The nanobody covered a largely helical face of a hemerythrin HHE cation binding protein from Youngiibacter, a surface where acidic side chains lie alongside histidines and hydrophobic residues. All structures and outcomes described here were computed, and none was checked by experiment.

Target sequence: MLASMDLRNEHDGILHGLRILDEISVTLQSGLNADRKDIEDLVWFFGMFTEKCHHGKEEGLYFPAIRRHAGGGAELTDELLKEHAEGKNLLARIKKHSGSPELFKIAEAYSVLLRKHIRKENEELFPMGDALIPKEEQAELLEAFGNFEDEVMGEGTHEKLHLLLKELERKYVHRNIHVL

Starting nanobody: QVQLQESGGGLVQAGGSLTLSCAVSGLTDSTYLMGWFRQAPGKEREFVAAIRWSSGKTYYTDSVKGRFTISRDNAKNTVFLQMNSLKPEDTAVYYCAASTSVSVSSLYWGSSANYWGQGTQVTVSS

Structure prediction before any mutation:
């Protein structure tokens, strides 16, 4: 179908991870403890799923296609590339400060950045690509996305990441509902 | 208009084998992931196996590796799940699934890209 549909589905996975990160940030801000290992595992999720796989597809395949077909594409994709770099920097800082009380501020900054970034892609970038990238190239992009994902993620990685998010969601996301 | 029709379920003794099939219609464009999920009573639906339609590359959950094989017949738009060395814990309703996304992650947390069959019961007695 359209290449953007694959990328939108991956945004749902990233938003799931961000929901968990937000709850960890709230937990820490409230003076409660969060397991350092869980924070490091969540950083691994964002490094693998968001940076390596999702942004890798965008930077290597989707953004070049936008730039070939859309007059405003160079300016928009340059802006998005800067946001990828800022996100990578913030994620590295989360990893470095995983045992620090100031972690929640860095985590909040990362979540705000990525949510705004995802909205910009969903509302500006993807409509541009859907309208301007030829149908035949959409199919080629989808095939290339699948091949890239197979190369980058390795066997069993998707399952591990999914099970990780389910466990972390169980530990952190519904924790405060019972305190109401 | 995508339609998925499972068949081949039934009752089998532990150590036995079954082959599930899924006939697919209404997929008119592009690259798909096809797969099998299962749901045991009182449990969430879980991933079993997937095949990338274009390349034939396969993916399995750890608990079925070496016992289950997913395959395809492009000419008949059909996906198969060969299940060998069946165990009582394999007892579930097995669902065929399709995604118009090529990402394996779409089978885990994509919402609107997935199509589901009605399910076929597999029961493994001890």
């Amino acid at each position: 179908m359209l290449a953007s549909m694959d990328l939108r589905n991956e945004h749902d996975g990233i938003l799931h991870g961000l929901r968990i990160l937000d709850e960890i940030s709230v937990t820490l801000q409230s003076g409660l403890n969060a397991d350092r290992k869980d924070i490091e595992d969540l950083v691994w999720f964002f490094g693998m799923f968001t940076e390596k796989c999702h942004h890798g597809k965008e930077e290597g395949l989707y953004f070049p296609a936008i730039r070939r077909h859309a007059g405003g594409g160079a300016e928009l994709t340059d802006e998005l590339l800067k946001e990828h770099a800022e996100g990578k920097n913030l994620l590295a800082r989360i990893k470095k400060h995983s045992g620090s009380p100031e972690l929640f501020k860095i985590a909040e900054a990362y979540s705000v950045l990525l949510r705004k970034h995802i909205r910009k892609e969903n509302e500006e970038l993807f409509p541009m690509g859907d309208a301007l990238i030829p149908k035949e190239e959409q199919a080629e992009l989808l095939e290339a996305f699948g091949n890239f994902e197979d190369e980058v993620m390795g066997e069993g990685t998707h399952e591990k990441l999914h099970l990780l998010l389910k466990e972390l969601e169980r530990k952190y996301v519904h924790r405060n509902i019972h305190v109401l | 208009q995508v339609q998925l029709q499972e068949s081949g379920g039934g009752l089998v003794q532990a150590g036995g084998s079954l082959t599930l099939s899924c006939a697919v219609s209404g997929l008119t464009d592009s690259t798909y992931l096809m797969g099998w999920f299962r749901q045991a009573p009182g449990k969430e639906r879980e991933f079993v196996a997937a095949i990338r339609w274009s390349s034939g590359k396969t993916y399995y959950t750890d608990s079925v590796k070496g016992r289950f094989t997913i395959s395809r017949d492009n000419a008949k738009n059909t996906v198969f799940l060969q299940m060998n060395s069946l165990k009582p814990e394999d007892t579930a309703v097995y669902y065929c699934a399709a995604s118009t996304s090529v990402s394996v992650s779409s089978l885990y947390w994509g919402s609107s890209a997935n199509y589901w069959g009605q399910g076929t019961q597999v029961t493994v007695s001890s």

Residues are numbered sequentially along each chain, not by an antibody scheme. At the start, the binder's CDR3 ran across the target from D6 to L165, CDR2 met G146 and D150, and the framework reached E159 and K166.

## Step 1: positions 101 and 108

Changing S to Y at position 101 and Y to K at position 108, both in CDR3, was computed to be highly unfavorable. S101 had hydrogen-bonded to the target's D6, while Y108 had rested against its H158, E159 and H162. The variant could not be placed reliably, so either crowding at 101 or the loss of the ring at 108 may have been responsible.

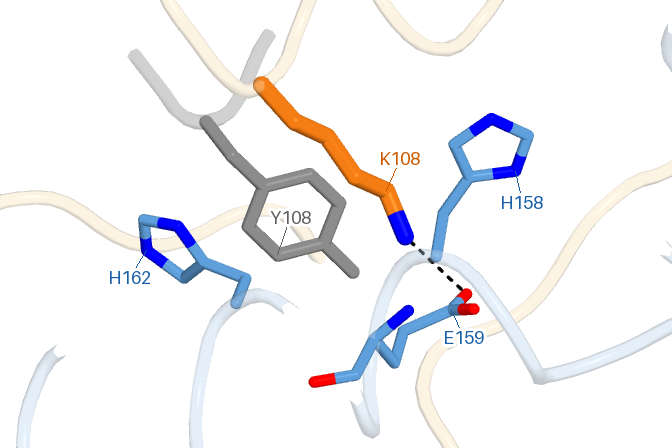
Y to K at binder position 108 near target H158, E159 and H162, with the old side chain gray, the new one orange and target residues blue. Only one of the repeated predictions is pictured each time, with dashes for its possible hydrogen bonds; only those that persist from model to model count as bonds in the text.

## Step 2: positions 102 and 104

With V to K at both positions 102 and 104, the design ranked worse. V102 had nestled among the target's D6, L142, F145 and G146, and V104 had leaned on H158 while its backbone hydrogen-bonded to E149. No dependable model of the complex emerged. Despite the acids nearby, long charged side chains probably suited one or both sites poorly.

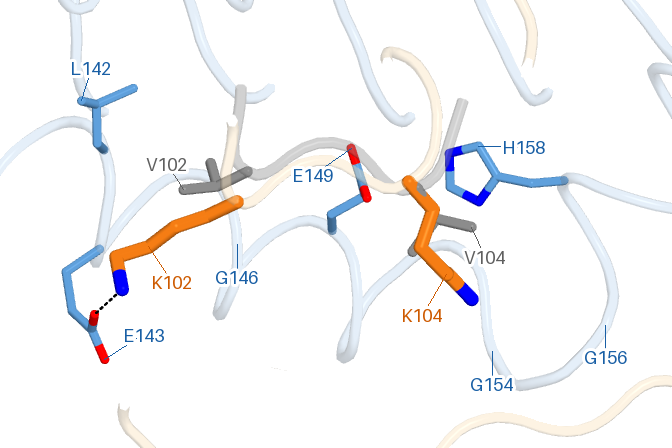
V to K at binder positions 102 and 104, with target L142, G146, E149 and H158.

## Step 3: positions 54 and 103

S to R at position 54 and S to D at position 103 together scored below the starting design. S54, in CDR2, had no regular partner, but S103 had hydrogen-bonded to the target's D6 through its backbone and to E10 and E149. A carboxylate among those acids would plausibly be repelled, although the binding mode was too uncertain to show this, and the arginine may have contributed.

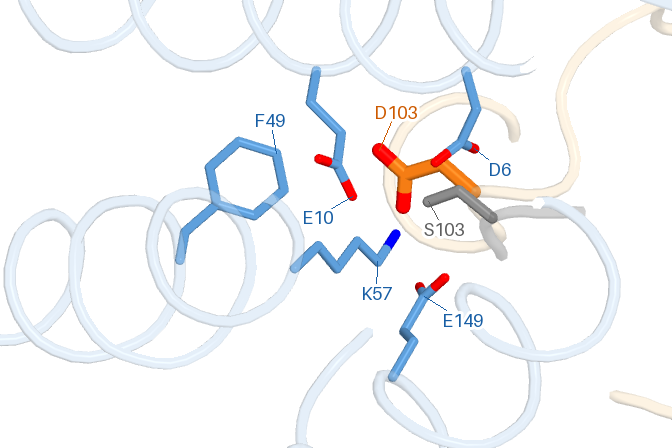
S to D at binder position 103, with target D6, E10 and E149.

## Step 4: position 54

The modelled interface improved with S to F at position 54. Where serine had made no lasting contact, the ring lay against the target's E143, and the binder's Y108 gained a backbone hydrogen bond to H162. The ring likely helped by covering more surface, since even glutamate offers a nonpolar stem. This became the best design so far.

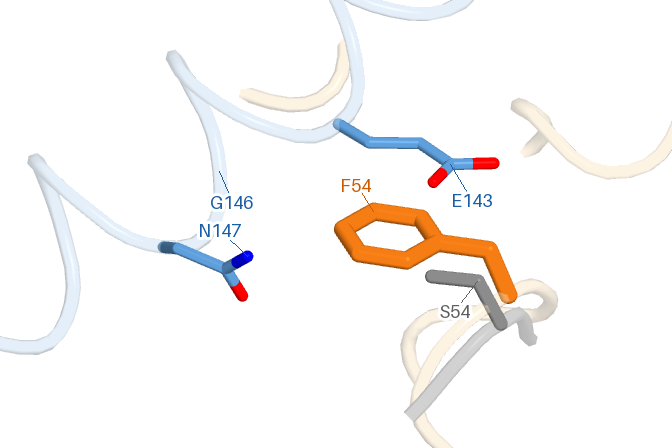
S to F at binder position 54, with target E143, G146 and N147.

## Step 5: positions 100 and 105

A variant with T to S at position 100 and S to F at position 105 was superior by the score, and both changes were kept. Position 100 touched the target's M1 either way. S105 had reached F49 and H158, whereas F105 settled among F45, F49, L161 and H162, a natural setting for an aromatic ring.

Nearby, the binder's W109 traded G13 and F49 for H16, and Y108 lost its new hydrogen bond. Filling the hydrophobic patch is an appealing explanation, but this step did not separate the two changes.

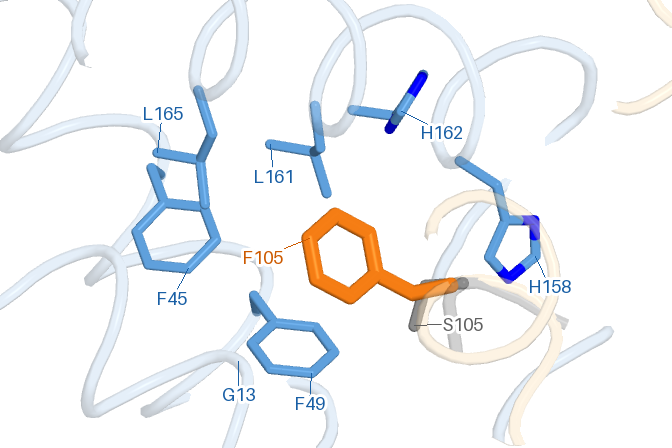
S to F at binder position 105, with target F45, F49, L161 and H162.

## Step 6: position 104

V to T at position 104 ranked far worse than the best design so far. Threonine only grazed the target's H158 and lost the backbone hydrogen bond to E149, while the binder's S101 lost one to N9. The two side chains are similar in shape, so exchanging a methyl for a hydroxyl apparently removed a nonpolar contact that helped seat the loop.

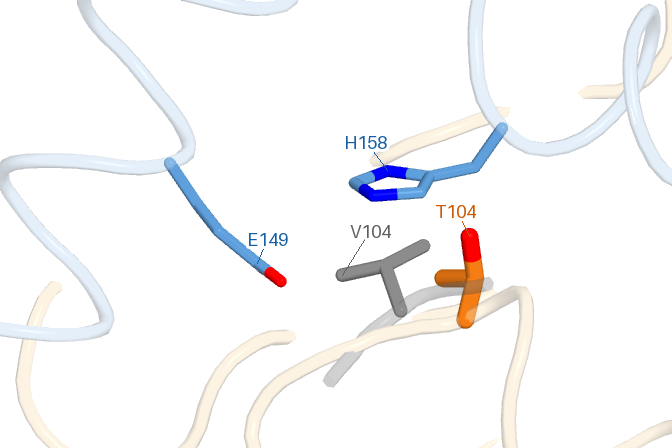
V to T at binder position 104, with target E149 and H158.

## Step 7: positions 59 and 112

Y to F at position 59, paired with S to K at position 112, scored above the best design so far and replaced it. Without its hydroxyl, the CDR2 ring at 59 gave up a hydrogen bond to the target's D150 and rested on H158. In CDR3, S112 had only brushed N9, but the longer, positive lysine formed a salt bridge with D12. Either new contact could account for the gain.

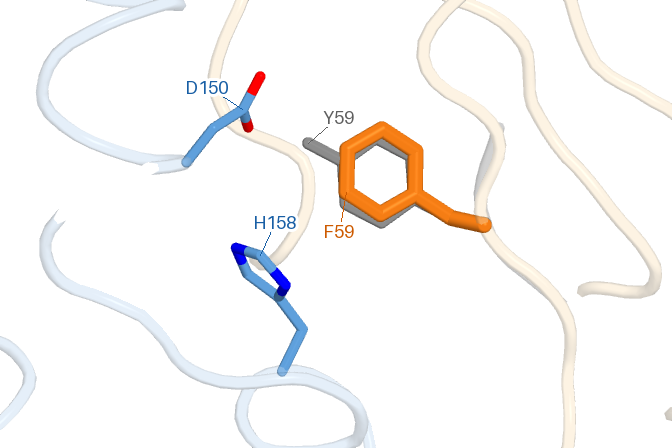
Y to F at binder position 59, with target D150 and H158.

## Step 8: positions 52 and 100

The modelled interface deteriorated sharply with R to Y at position 52 and S to T at position 100. R52 had lain across the target's G146 and D150, forming salt bridges with E149 and D150, and S100 had touched M1. The variant's placement was unresolved. Tyrosine cannot replace that positive charge, which makes it a likely cause, though the threonine may have shared the cost.

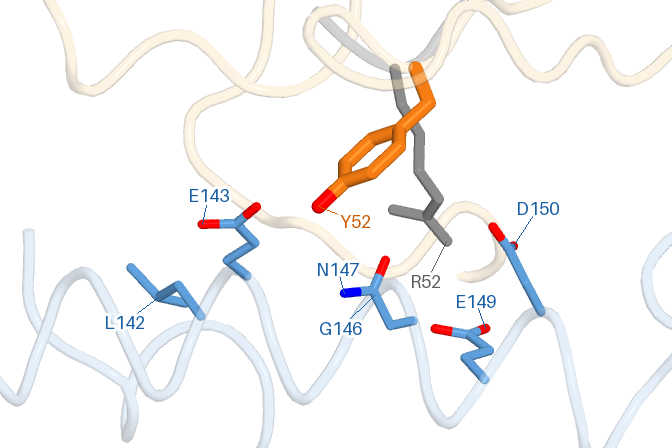
R to Y at binder position 52, with target G146, E149 and D150.

## Step 9: positions 31 and 57

T to I at position 31 with K to R at position 57 was computed to be favorable, and both were carried forward. Neither side chain at 31, in CDR1, engaged the target consistently. In CDR2, K57 had scarcely reached the target's D150, whereas arginine lay against it. The binder's K112 also drew closer to N9 and D12. The broad guanidinium group may have covered the acidic edge better, but an indirect effect of I31 cannot be excluded.

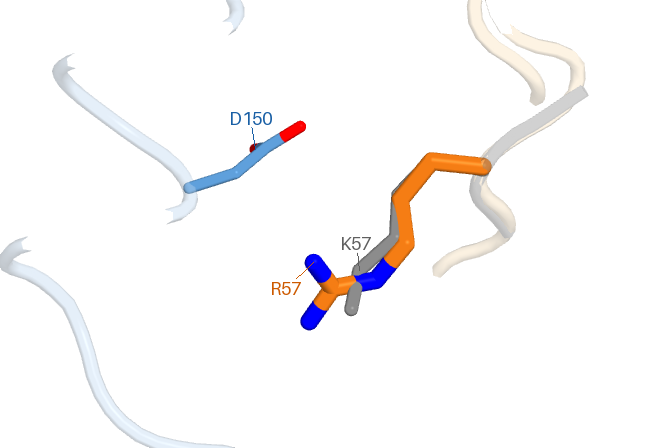
K to R at binder position 57, with target D150.

## Step 10: positions 102 and 105

Changing V to R at position 102 and F to M at position 105 gave a design far inferior by the score. R102 kept the backbone hydrogen bond to the target's D6 and the contact with L142, but lost F145 and G146. M105 left F45, L161 and H162 for a site among E10, F49, C53, E149 and M153.

The binder shifted, breaking the salt bridges from its E44 to K166 and its R52 to E149. The flexible replacements seemed to hold the loop less well, though their separate effects are unknown.

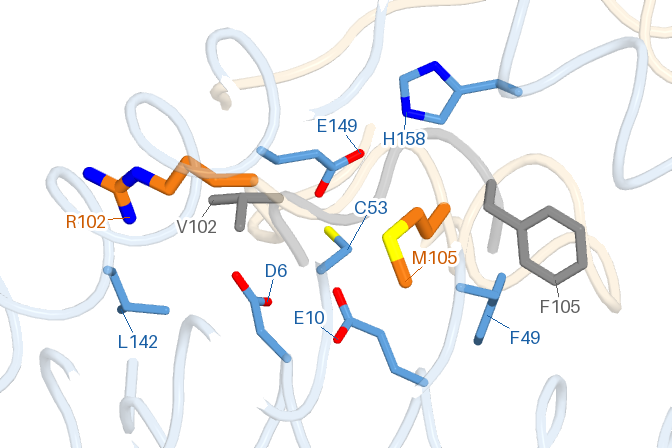
V to R at binder position 102 and F to M at 105, with target D6, F49, L142 and E149.

## Step 11: positions 59 and 104

F to Y at position 59 together with V to T at position 104 scored far below the best design so far. Y59 left the target's H158 and regained its hydrogen bond to D150. T104 hydrogen-bonded to H158 but lost the backbone link to E149. The binder moved, and its R52 lost the salt bridge to E149. The new hydrogen bonds apparently did not compensate, and since threonine alone had been costly, the tyrosine need not have been at fault.

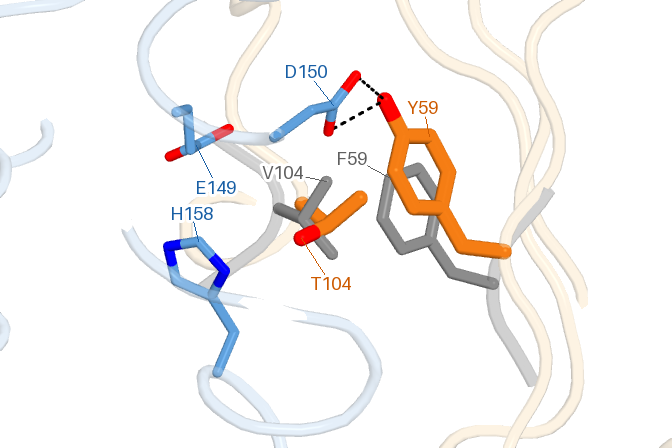
F to Y at binder position 59 and V to T at 104, with target E149, D150 and H158.

## Step 12: position 102

V to L at position 102 was computed to be strongly unfavorable. Valine had fitted against the target's D6, L142, F145 and G146, but with leucine the prediction found no trustworthy arrangement. Both are hydrophobic, which suggests that this site was sensitive to size and branching.

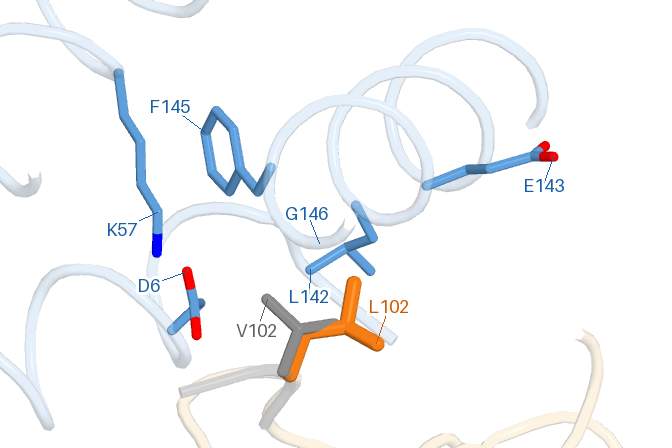
V to L at binder position 102, with target D6, L142, F145 and G146.

## Step 13: positions 102 and 104

Combining V to L at position 102 with V to T at position 104 ranked worse than the best design so far. In a shifted complex, L102 retained the target's D6, L142 and F145 but lost G146, consistent with a poorer fit. T104 hardly met H158 and lacked the bond to E149. The contacts do not explain why the pair cost less than either change had alone.

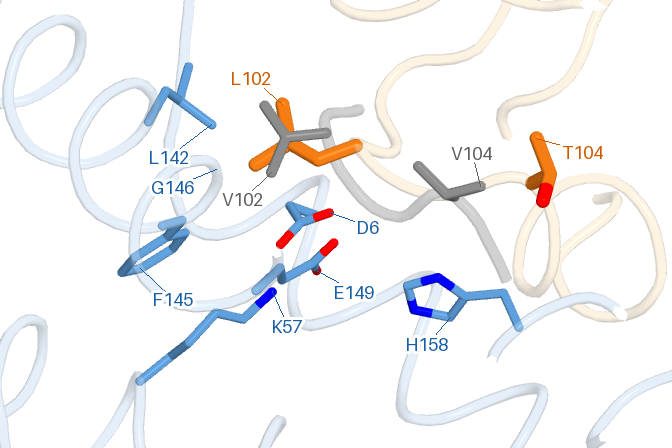
V to L at binder position 102 and V to T at 104, with target L142, F145, G146 and H158.

## Step 14: position 104

With V to T at position 104 alone, now on the updated design, the modelled interface deteriorated greatly. Threonine again lost the backbone bond to the target's E149 and most of the contact with H158, from which the binder's F59 also parted. Its S103 gained hydrogen bonds to both target residues, but these apparently could not substitute for valine's fit.

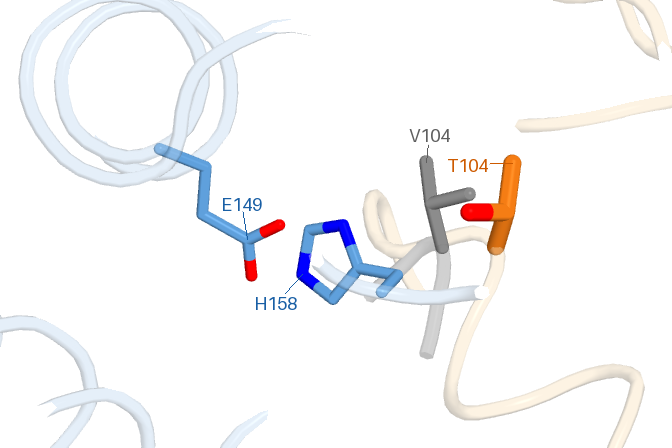
V to T at binder position 104, with target E149 and H158.

## Step 15: position 100

S to T at position 100 was inferior by the score. Serine had only skimmed the target's M5 and L142, while threonine leaned on M1. These contacts offer no clear reason for the decline. The result does suggest that serine contributed in step 5, and that threonine bore some of the cost in step 8.

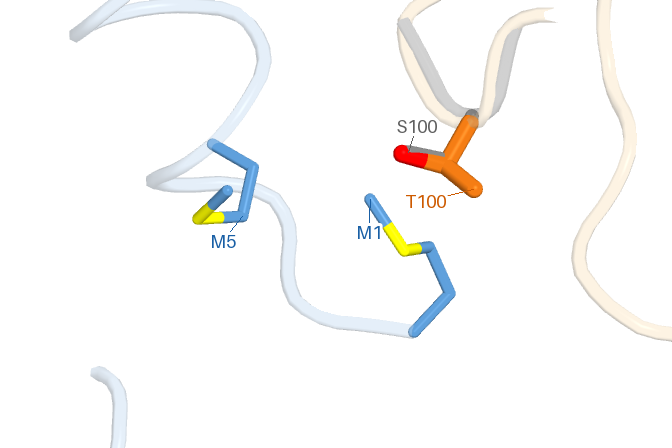
S to T at binder position 100, with target M1 and M5.

## Step 16: positions 55 and 104

S to K at position 55 with V to T at position 104 scored below the best design so far. In CDR2, lysine formed a salt bridge with the target's E143, where serine had had no stable partner. T104 again loosened from H158 and E149, and the binder's R52 lost its salt bridge to E149. The decline was milder than with threonine alone, so lysine may have helped, but it was never tried by itself.

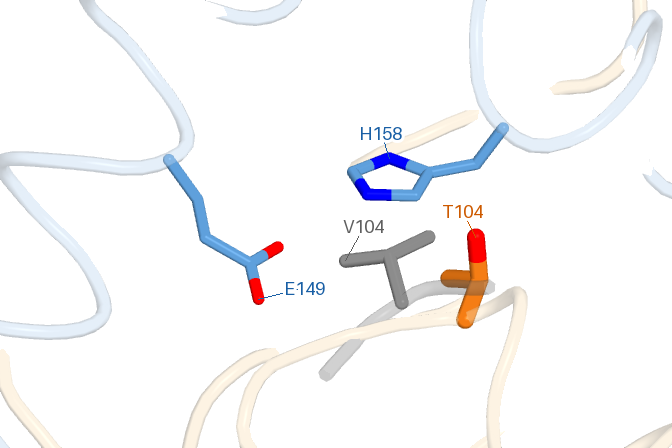
V to T at binder position 104, with target E149 and H158.

## The resulting design

The best design overall came from step 9 and carried I31, F54, R57, F59, S100, F105 and K112. It ranked far better than the start, with a confidently predicted interface.

Final nanobody: QVQLQESGGGLVQAGGSLTLSCAVSGLTDSIYLMGWFRQAPGKEREFVAAIRWFSGRTFYTDSVKGRFTISRDNAKNTVFLQMNSLKPEDTAVYYCAASSSVSVFSLYWGSKANYWGQGTQVTVSS

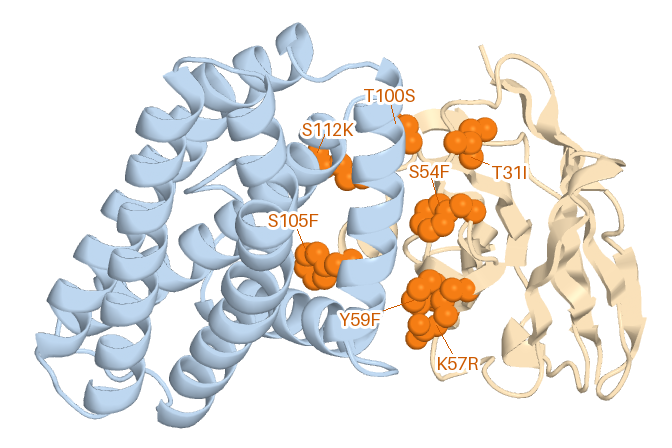
The final complex, with the target pale blue, the binder pale orange and the side chains that differ from the start as orange spheres.

## What this target wants

The predictions favor a closely fitted CDR3, with valine at 102 against the target's L142, F145 and G146, and valine at 104 against H158. Designs that scored well kept small polar serines at 100, 101 and 103, and placed phenylalanine at 105 among the target's F45, F49 and L161, with the binder's Y108 and W109 covering the region around H162.

Around that core, the models favor phenylalanine at 54 against the target's E143. On evidence from paired changes, they also favor phenylalanine at 59 and positive side chains facing the acids: the binder's R52 toward E149 and D150, R57 toward D150, and K112 toward D12.

The predictions argue most clearly against leucine at 102 and threonine at 104 or 100. Less directly, they disfavor long charged residues at 102 or 104, an acid at 103, and losing the arginine at 52 or the rings at 105 and 108. No added hydrogen bond or salt bridge made up, in the models, for disturbing the central valines.